# Mutations in a minibinder against a DUF2947 protein

The target is a DUF2947 domain-containing protein from Acinetobacter.

Target sequence: MIMDLKSLKECTIPFDQFPLHWRFDDESYTKLNQIHLDQIKPIVPKAAKFLWQYSSEITKNLTLRQNFNRFREISVEDETIKKWLFHTGLAFQQDVYIVWQTDTAIITKWKIFVKFFNAFYYFPDEISIFDSNLNWGLVIHDGKVIFGSNTYD

Starting binder sequence: YNWKLNDKSKDRKAALVRGIKRKIGVESGIADEFIQKLENATQEQAEKTIEEFEEILREARKQ

Here is the predicted structure of the unmutated complex.
Amino acid sequence: MIMDLKSLKECTIPFDQFPLHWRFDDESYTKLNQIHLDQIKPIVPKAAKFLWQYSSEITKNLTLRQNFNRFREISVEDETIKKWLFHTGLAFQQDVYIVWQTDTAIITKWKIFVKFFNAFYYFPDEISIFDSNLNWGLVIHDGKVIFGSNTYD
Amino acid sequence: YNWKLNDKSKDRKAALVRGIKRKIGVESGIADEFIQKLENATQEQAEKTIEEFEEILREARKQ
């Protein structure tokens, strides 16, 4: 199968095969109701490896302040993190890829990530988030959340 | 008892190994020590070891 960034929405696995399912479906941690859980689509490991190439480039660009014209940053431990994420202005219903490791990624809605941030991030996670258009990127790296975007204002 | 790590501990192990290598350095041997301590750990021993090394990384990130 030839993969491109826009076709990855079709490359999902059953949720119970996702190594990080425990973050979303276990009462010991964060348990999402079924309506929200259905919006989290784990990506098959081979397709996640493809996404990792973008994750690596986005992490480099954001940590070096390259290839975007605007950068914002906050501590991942800042108690206002959800409000800060909301104020990025990203469309709530847009699909985003979230990548933890070379074989571990999901697609979900931006609103699900913001609403349930504490299920997606556990210390000492490093995470990248982007969409198929690559007009922006977000990383959690070394305890910092860095958001890069292009605006013409 | 079970010698296999549960899904949470597998996830936390992988994240911690990466964080230690990146922040403290591969040459410190700390990531290798962490991995070695987990090779034959019970689930309970692994959880305690993970907590210990999480604290090491937290302290390193404060600098």
């Amino acid at each position: 199968m030839i993969m491109d960034l826009k076709s990855l929405k079709e490359c999902t696995i059953p949720f119970d095969q996702f190594p990080l399912h425990w973050r979303f479906d276990d009462e010991s941690y964060t348990k999402l109701n079924q309506i929200h859980l259905d919006q989290i689509k784990p990506i098959v490991p081979k397709a996640a490896k493809f996404l990792w190439q973008y994750s690596s480039e986005i992490t480099k660009n954001l940590t070096l302040r390259q290839n975007f014209n605007r950068f914002r940053e906050i501590s991942v431990e800042d108690e206002t993190i959800k409000k800060w994420l909301f104020h990025t202005g990203l469309a709530f219903q847009q699909d985003v890829y979230i990548v933890w490791q070379t074989d571990t990624a999901i697609i979900t809605k931006w609103k699900i990530f913001v609403k349930f941030f504490n299920a997606f991030y556990y210390f000492p996670d490093e995470i990248s988030i982007f969409d198929s258009n690559l007009n922006w990127g977000l990383v959690i790296h070394d305890g910092k959340v860095i958001f890069g975007s292009n605006t013409y204002d | 008892y079970n010698w296999k790590l549960n899904d949470k501990s597998k996830d936390r192990k992988a994240a911690l190994v990466r964080g230690i290598k990146r922040k403290i350095g591969v040459e410190s041997g700390i990531a290798d020590e962490f991995i070695q301590k987990l090779e034959n750990a019970t689930q309970e021993q692994a959880e305690k070891t993970i907590e210990e090394f999480e604290e090491i990384l937290r302290e390193a990130r404060k600098q």

All structures here are computed models, and the binding outcomes drawn from them are predictions rather than measurements.

Candidate 1. L16M alters the starting binder, which serves as the first template (the best design so far). Its Leu16, in helix 1, only grazes target Pro124. Due to L16M, the predicted interaction is reinforced, and the mutation is kept. Met16 packs against target Phe123 and Pro124, probably because its flexible, unbranched chain reaches farther. Binder Arg12 also gains hydrogen bonds to the target backbone, while binder Asp7 and Asp11 each lose one.

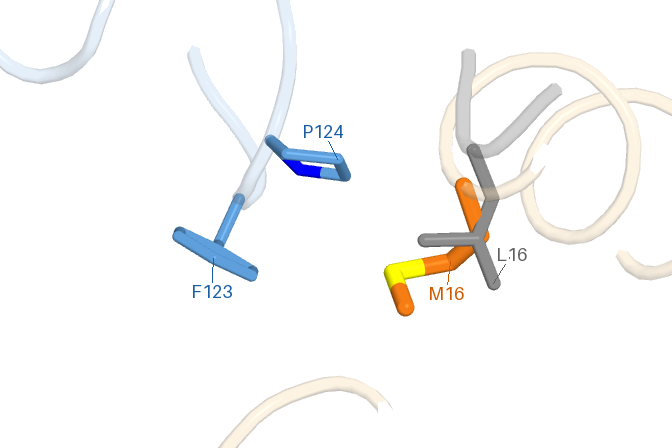
L16M beside target Phe123 and Pro124, with the old side chain gray, the new one orange and target residues blue. In every panel, a dashed line is a polar contact in that particular model; only those that persist from model to model count as bonds in the text.

Candidate 2. K23L+E54K replaces Lys23 in helix 1, salt-bridged to target Asp142, and Glu54 in helix 3, which lies against target Phe123. When the pair enters the template, predicted binding declines sharply. No reliable binding pose emerges. Leucine cannot keep the salt bridge and lysine reverses the charge at 54, but their effects cannot be separated.

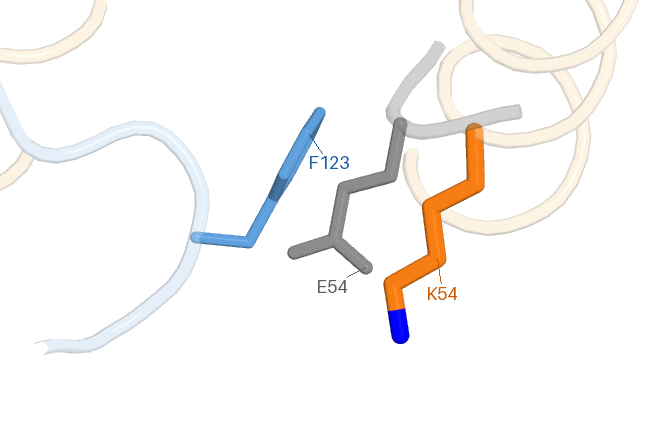
E54K, overlaid on the template's pose, with target Phe123.

Candidate 3. K8Y changes Lys8 in helix 1, which packs against target Trp22 and Tyr29 and hydrogen-bonds to the latter. The modelled complex is likely much looser than the template's. The binder's placement becomes uncertain, suggesting that a rigid ring fits poorly where a slender chain lay among aromatic residues.

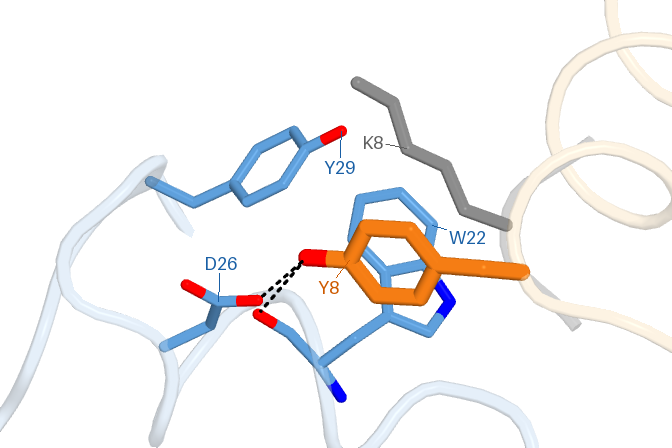
K8Y with target Trp22, Asp26 and Tyr29.

Candidate 4. A14S+R61M changes Ala14 in helix 1, which has no steady target contact, and Arg61 in helix 3. The arginine packs against target Phe123, Pro124 and Asp142, hydrogen-bonds to the Pro124 backbone and forms salt bridges with Glu126 and Asp142. Due to these mutations, the computed interaction is strengthened, and both join the template. Ser14 makes no steady contact either, while Met61 retains only the packing on Phe123 and Asp142; binder Met16 loses touch with Phe123. Nonpolar cover may suit this spot better than a partly buried charge, though neither mutation is tested alone.

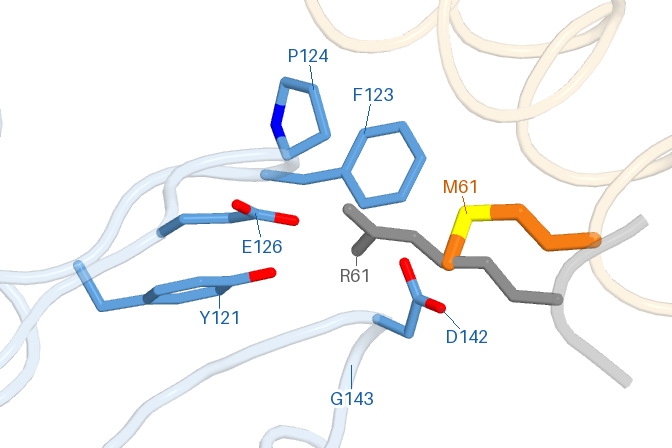
R61M with target Tyr121, Phe123, Pro124, Glu126, Asp142 and Gly143.

Candidate 5. R12K replaces Arg12 in helix 1. It hydrogen-bonds to the backbone of target Tyr122 and Phe123, packs on Tyr122 and pairs with Asp125, but lies near the like-charged Arg23. With R12K in the template, predicted binding improves, and the mutation is carried forward. Lys12 keeps the hydrogen bond to Phe123 and now packs against that residue. Escaping the repulsion from Arg23 may outweigh the contacts surrendered.

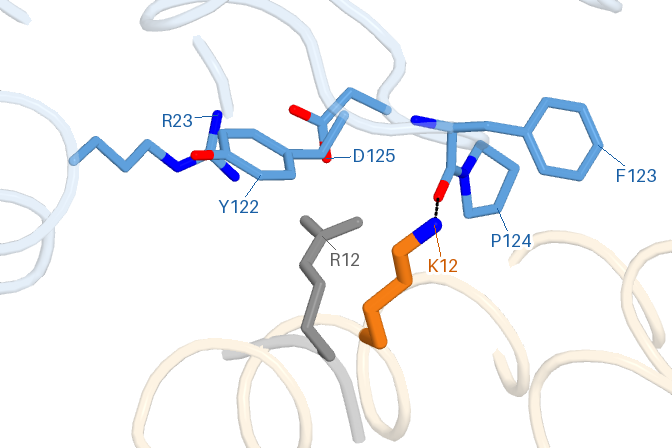
R12K with target Arg23, Tyr122, Phe123, Pro124 and Asp125.

Candidate 6. E54W acts on the binder glutamate that rests against target Phe123. The resulting complex is predicted to be far looser than the template's. The model finds no dependable pose. Although tryptophan can stack on phenylalanine, it may be too bulky here; alternatively, the negative charge, also removed in candidate 2, may matter.

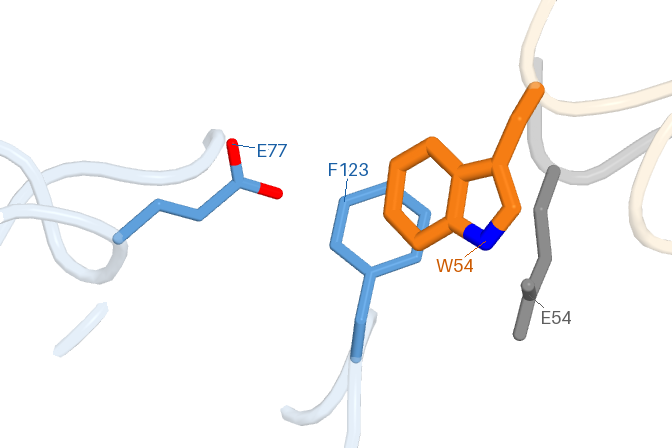
E54W, overlaid on the template's pose, with target Glu77 and Phe123.

Candidate 7. K21Q alters Lys21 in helix 1, which makes no lasting contact with the target. Due to K21Q, the modelled interaction is undermined. Gln21 is equally detached, so direct contacts do not explain the result. Elsewhere, binder Asp7 and Lys8 lose their packing on target Trp22 and Tyr122, respectively.

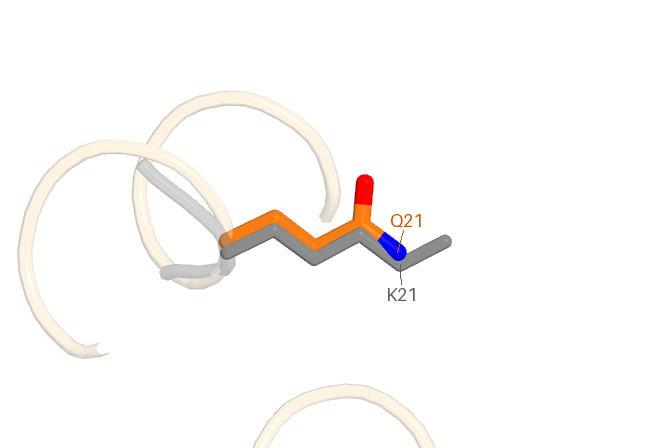
K21Q, with no target residue near enough to draw.

Candidate 8. K12L replaces the binder lysine that packs on target Phe123 and hydrogen-bonds to its backbone. When it is introduced, predicted binding falls steeply. Leu12 has no steady target contact. Arginine and lysine can both reach the backbone and donate a hydrogen bond, which is probably what the shorter, nonpolar leucine lacks.

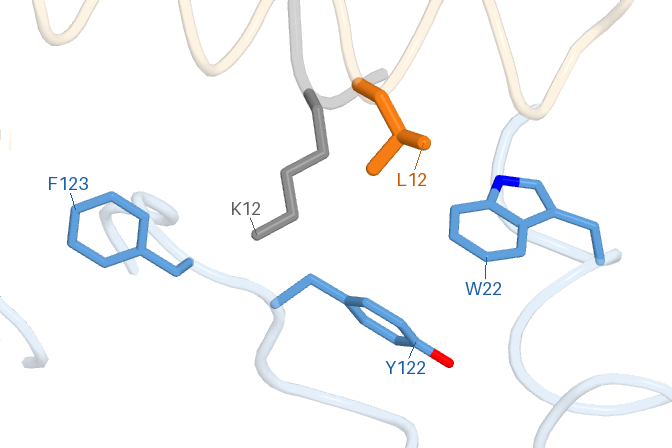
K12L with target Trp22, Tyr122 and Phe123.

Candidate 9. K8Y+K21Q combines two earlier mutations. In this template, Lys8 lies against target Trp22, Tyr29 and Tyr122, while Lys21 has no steady partner. The computed complex is likely much looser than the template's. As with K8Y alone, no trustworthy pose is found, consistent with a poor fit for the ring, though K21Q may contribute.

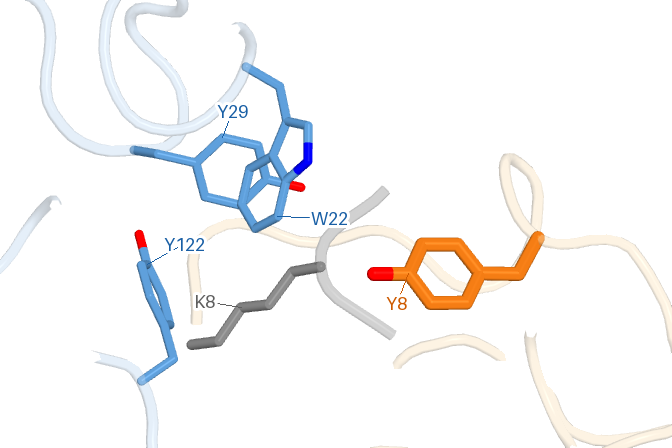
K8Y, overlaid on the template's pose, with target Trp22, Tyr29 and Tyr122.

Candidate 10. L57E changes Leu57 in helix 3, which packs against target Phe123 and Pro124. Due to L57E, the predicted interaction is severely undermined. The binder no longer docks with confidence. A carboxylate pressed against these nonpolar rings would probably give up its water without gaining a polar partner.

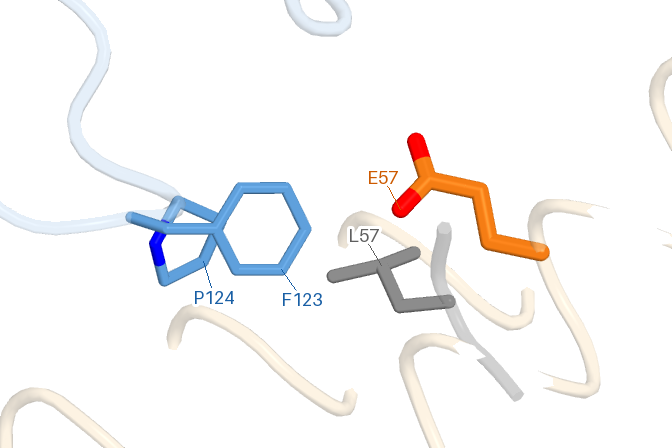
L57E, overlaid on the template's pose, with target Phe123 and Pro124.

Candidate 11. R58D replaces Arg58 in helix 3, which lies against target Phe123 and forms a salt bridge with Glu77. With R58D in the template, modelled binding declines greatly. The pose is left unresolved. Aspartate would likely repel Glu77 and be too short to cover Phe123.

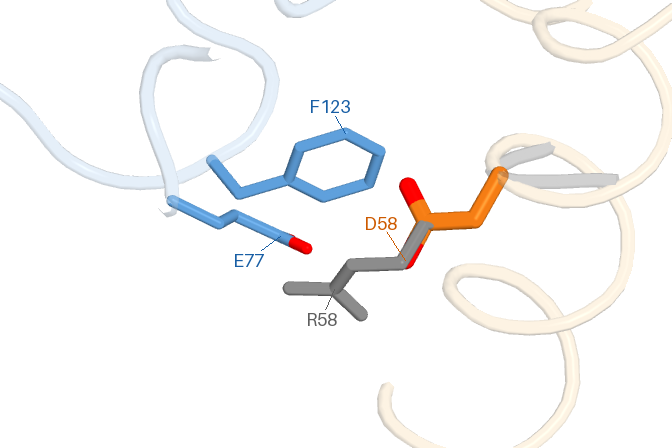
R58D, overlaid on the template's pose, with target Glu77 and Phe123.

Candidate 12. R22K alters Arg22 in helix 1, which bridges target Glu126 and Asp142 and hydrogen-bonds to His141. The complex is predicted to be far looser than the template's. Lys22 engages only Glu126. Charge alone thus seems insufficient: arginine's broad guanidinium group can serve several partners that a single amine does not reach.

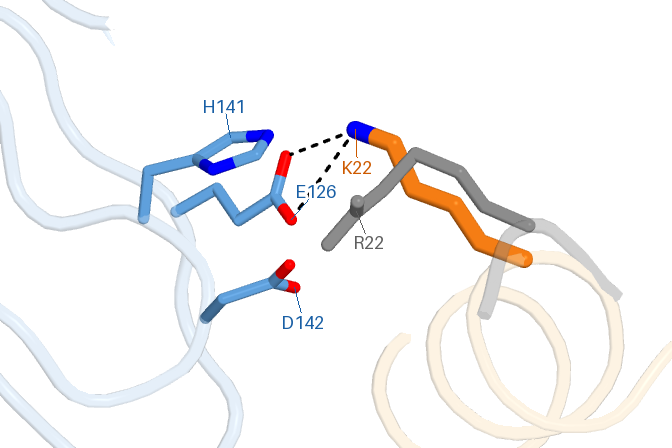
R22K with target Glu126, His141 and Asp142.

Candidate 13. M16L restores the original residue where binder Met16 packs against target Pro124. Due to this reversion, the computed interaction is greatly weakened. Leu16 still touches Pro124, but binder Lys12 loses its backbone hydrogen bond and Lys8 leaves target Tyr122. Together with candidate 1, this suggests that methionine helps seat the helix so that its neighbors can engage.

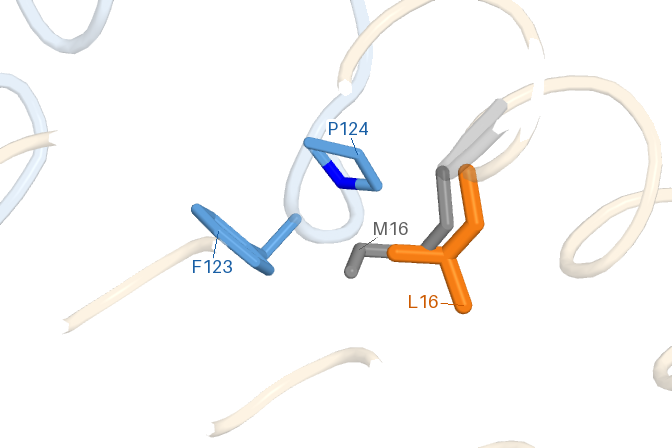
M16L with target Phe123 and Pro124.

Candidate 14. K8V replaces the binder lysine lying against target Trp22, Tyr29 and Tyr122. When it enters the template, predicted binding declines. Val8 keeps the first two contacts but misses Tyr122. Valine seems better tolerated than tyrosine, yet too short to span all three rings.

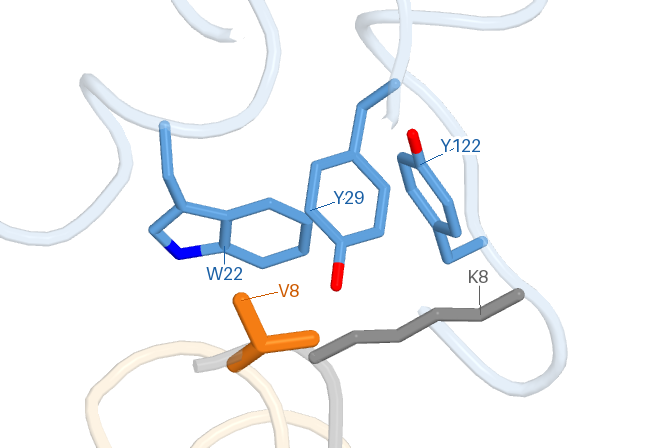
K8V with target Trp22, Tyr29 and Tyr122.

Candidate 15. N6Q lengthens Asn6, a binder loop residue that just brushes target Tyr29. The modelled complex is likely much looser than the template's. Gln6 makes no steady contact, and losing so faint a touch does not account for so large a change.

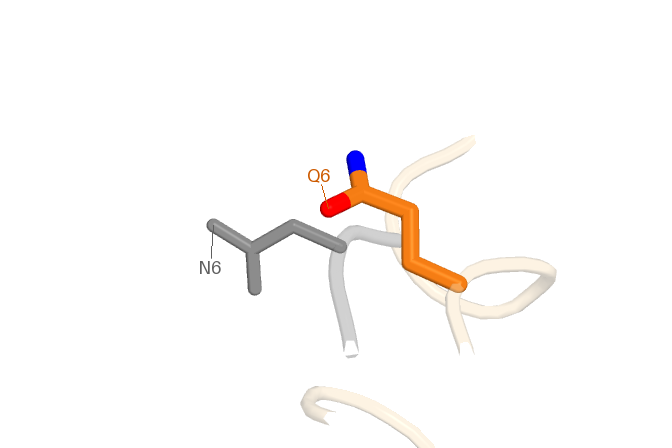
N6Q, with the template overlaid on the new pose and no target residue near enough to draw.

Candidate 16. R18N+M61I changes Arg18 in helix 1, which packs against target Gln101, and Met61, which lies against target Phe123 and Asp142. Due to the pair, the predicted interaction is badly undermined. Asn18 scarcely reaches Gln101, whereas Ile61 keeps both contacts. Lost reach at 18 is a plausible cause, but a cost from isoleucine cannot be excluded.

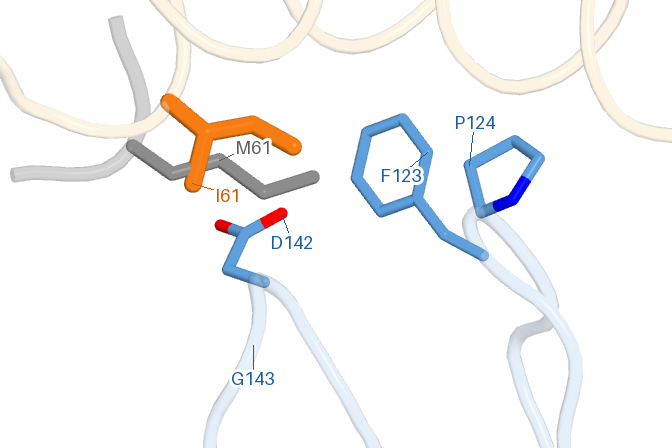
M61I with target Phe123, Pro124, Asp142 and Gly143.

Candidate 17. R18S shortens the same binder arginine resting on target Gln101. When it is introduced, computed binding drops markedly. Ser18 has no steady contact, and binder Asp7 and Asp11 slip off target Trp22. As with asparagine, the side chain appears too short to reach Gln101, which may let helix 1 shift.

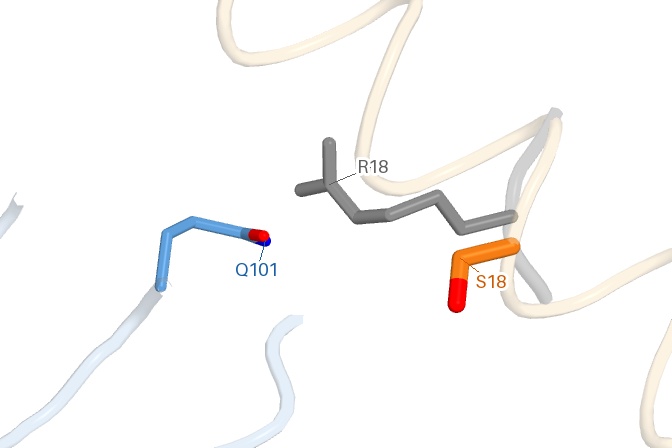
R18S with target Gln101.

Candidate 18. M16F+K23E replaces binder Met16, which touches target Pro124, and Lys23, which pairs with target Asp142. The complex is predicted to be far looser than the template's. No convincing pose is obtained. Glutamate could repel Asp142 and phenylalanine could crowd Pro124, but neither effect is isolated.

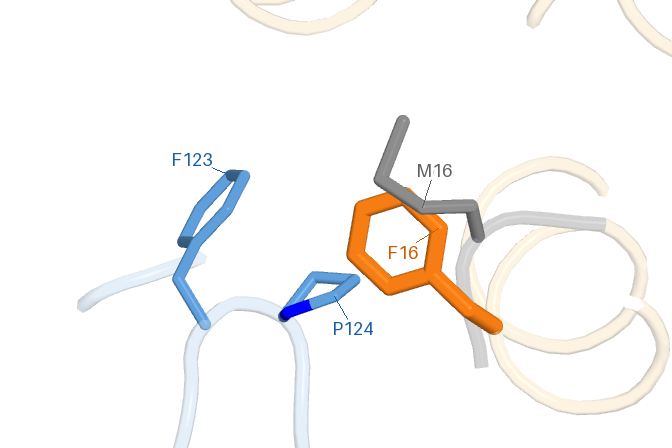
M16F, overlaid on the template's pose, with target Phe123 and Pro124.

The best design overall is candidate 5, which carries R12K+A14S+L16M+R61M. It is predicted to bind far better than the starting binder, and its interface is modelled with confidence.

Final binder sequence: YNWKLNDKSKDKKSAMVRGIKRKIGVESGIADEFIQKLENATQEQAEKTIEEFEEILREAMKQ

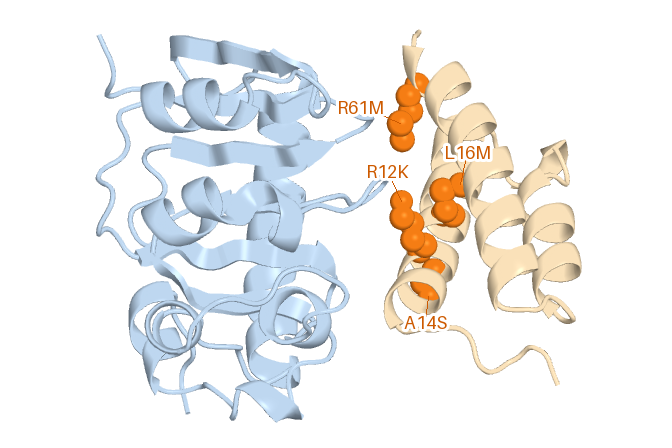
The final complex, with the target pale blue, the binder pale orange and side chains that differ from the start as orange spheres.

The predictions favor a binder that encloses the target's Phe123–Pro124 loop between two helices. Binder Ala15, Met16, Leu57 and Met61 supply nonpolar cover, aided by Glu54 and the stem of Arg58. Methionine is preferred to leucine at 16, while its advantage at 61 is seen only alongside Ser14. Position 12 is best served by a lysine that hydrogen-bonds to the loop's backbone.

Around this center, the models favor long, positive binder side chains. Arg22 joins target Glu126, His141 and Asp142, Arg58 pairs with target Glu77, and Arg18 reaches target Gln101. Lys23 also meets Asp142, although it is never varied alone. Lys8 lies across the target's aromatic patch of Trp22, Tyr29 and Tyr122.

The predictions argue against tyrosine at binder position 8, tryptophan at 54, acidic residues at 57 or 58, shorter side chains at 8 or 18, leucine at 12 and lysine at 22. They also favor leaving binder Asn6 and Lys21 in place, for reasons that direct contacts do not reveal.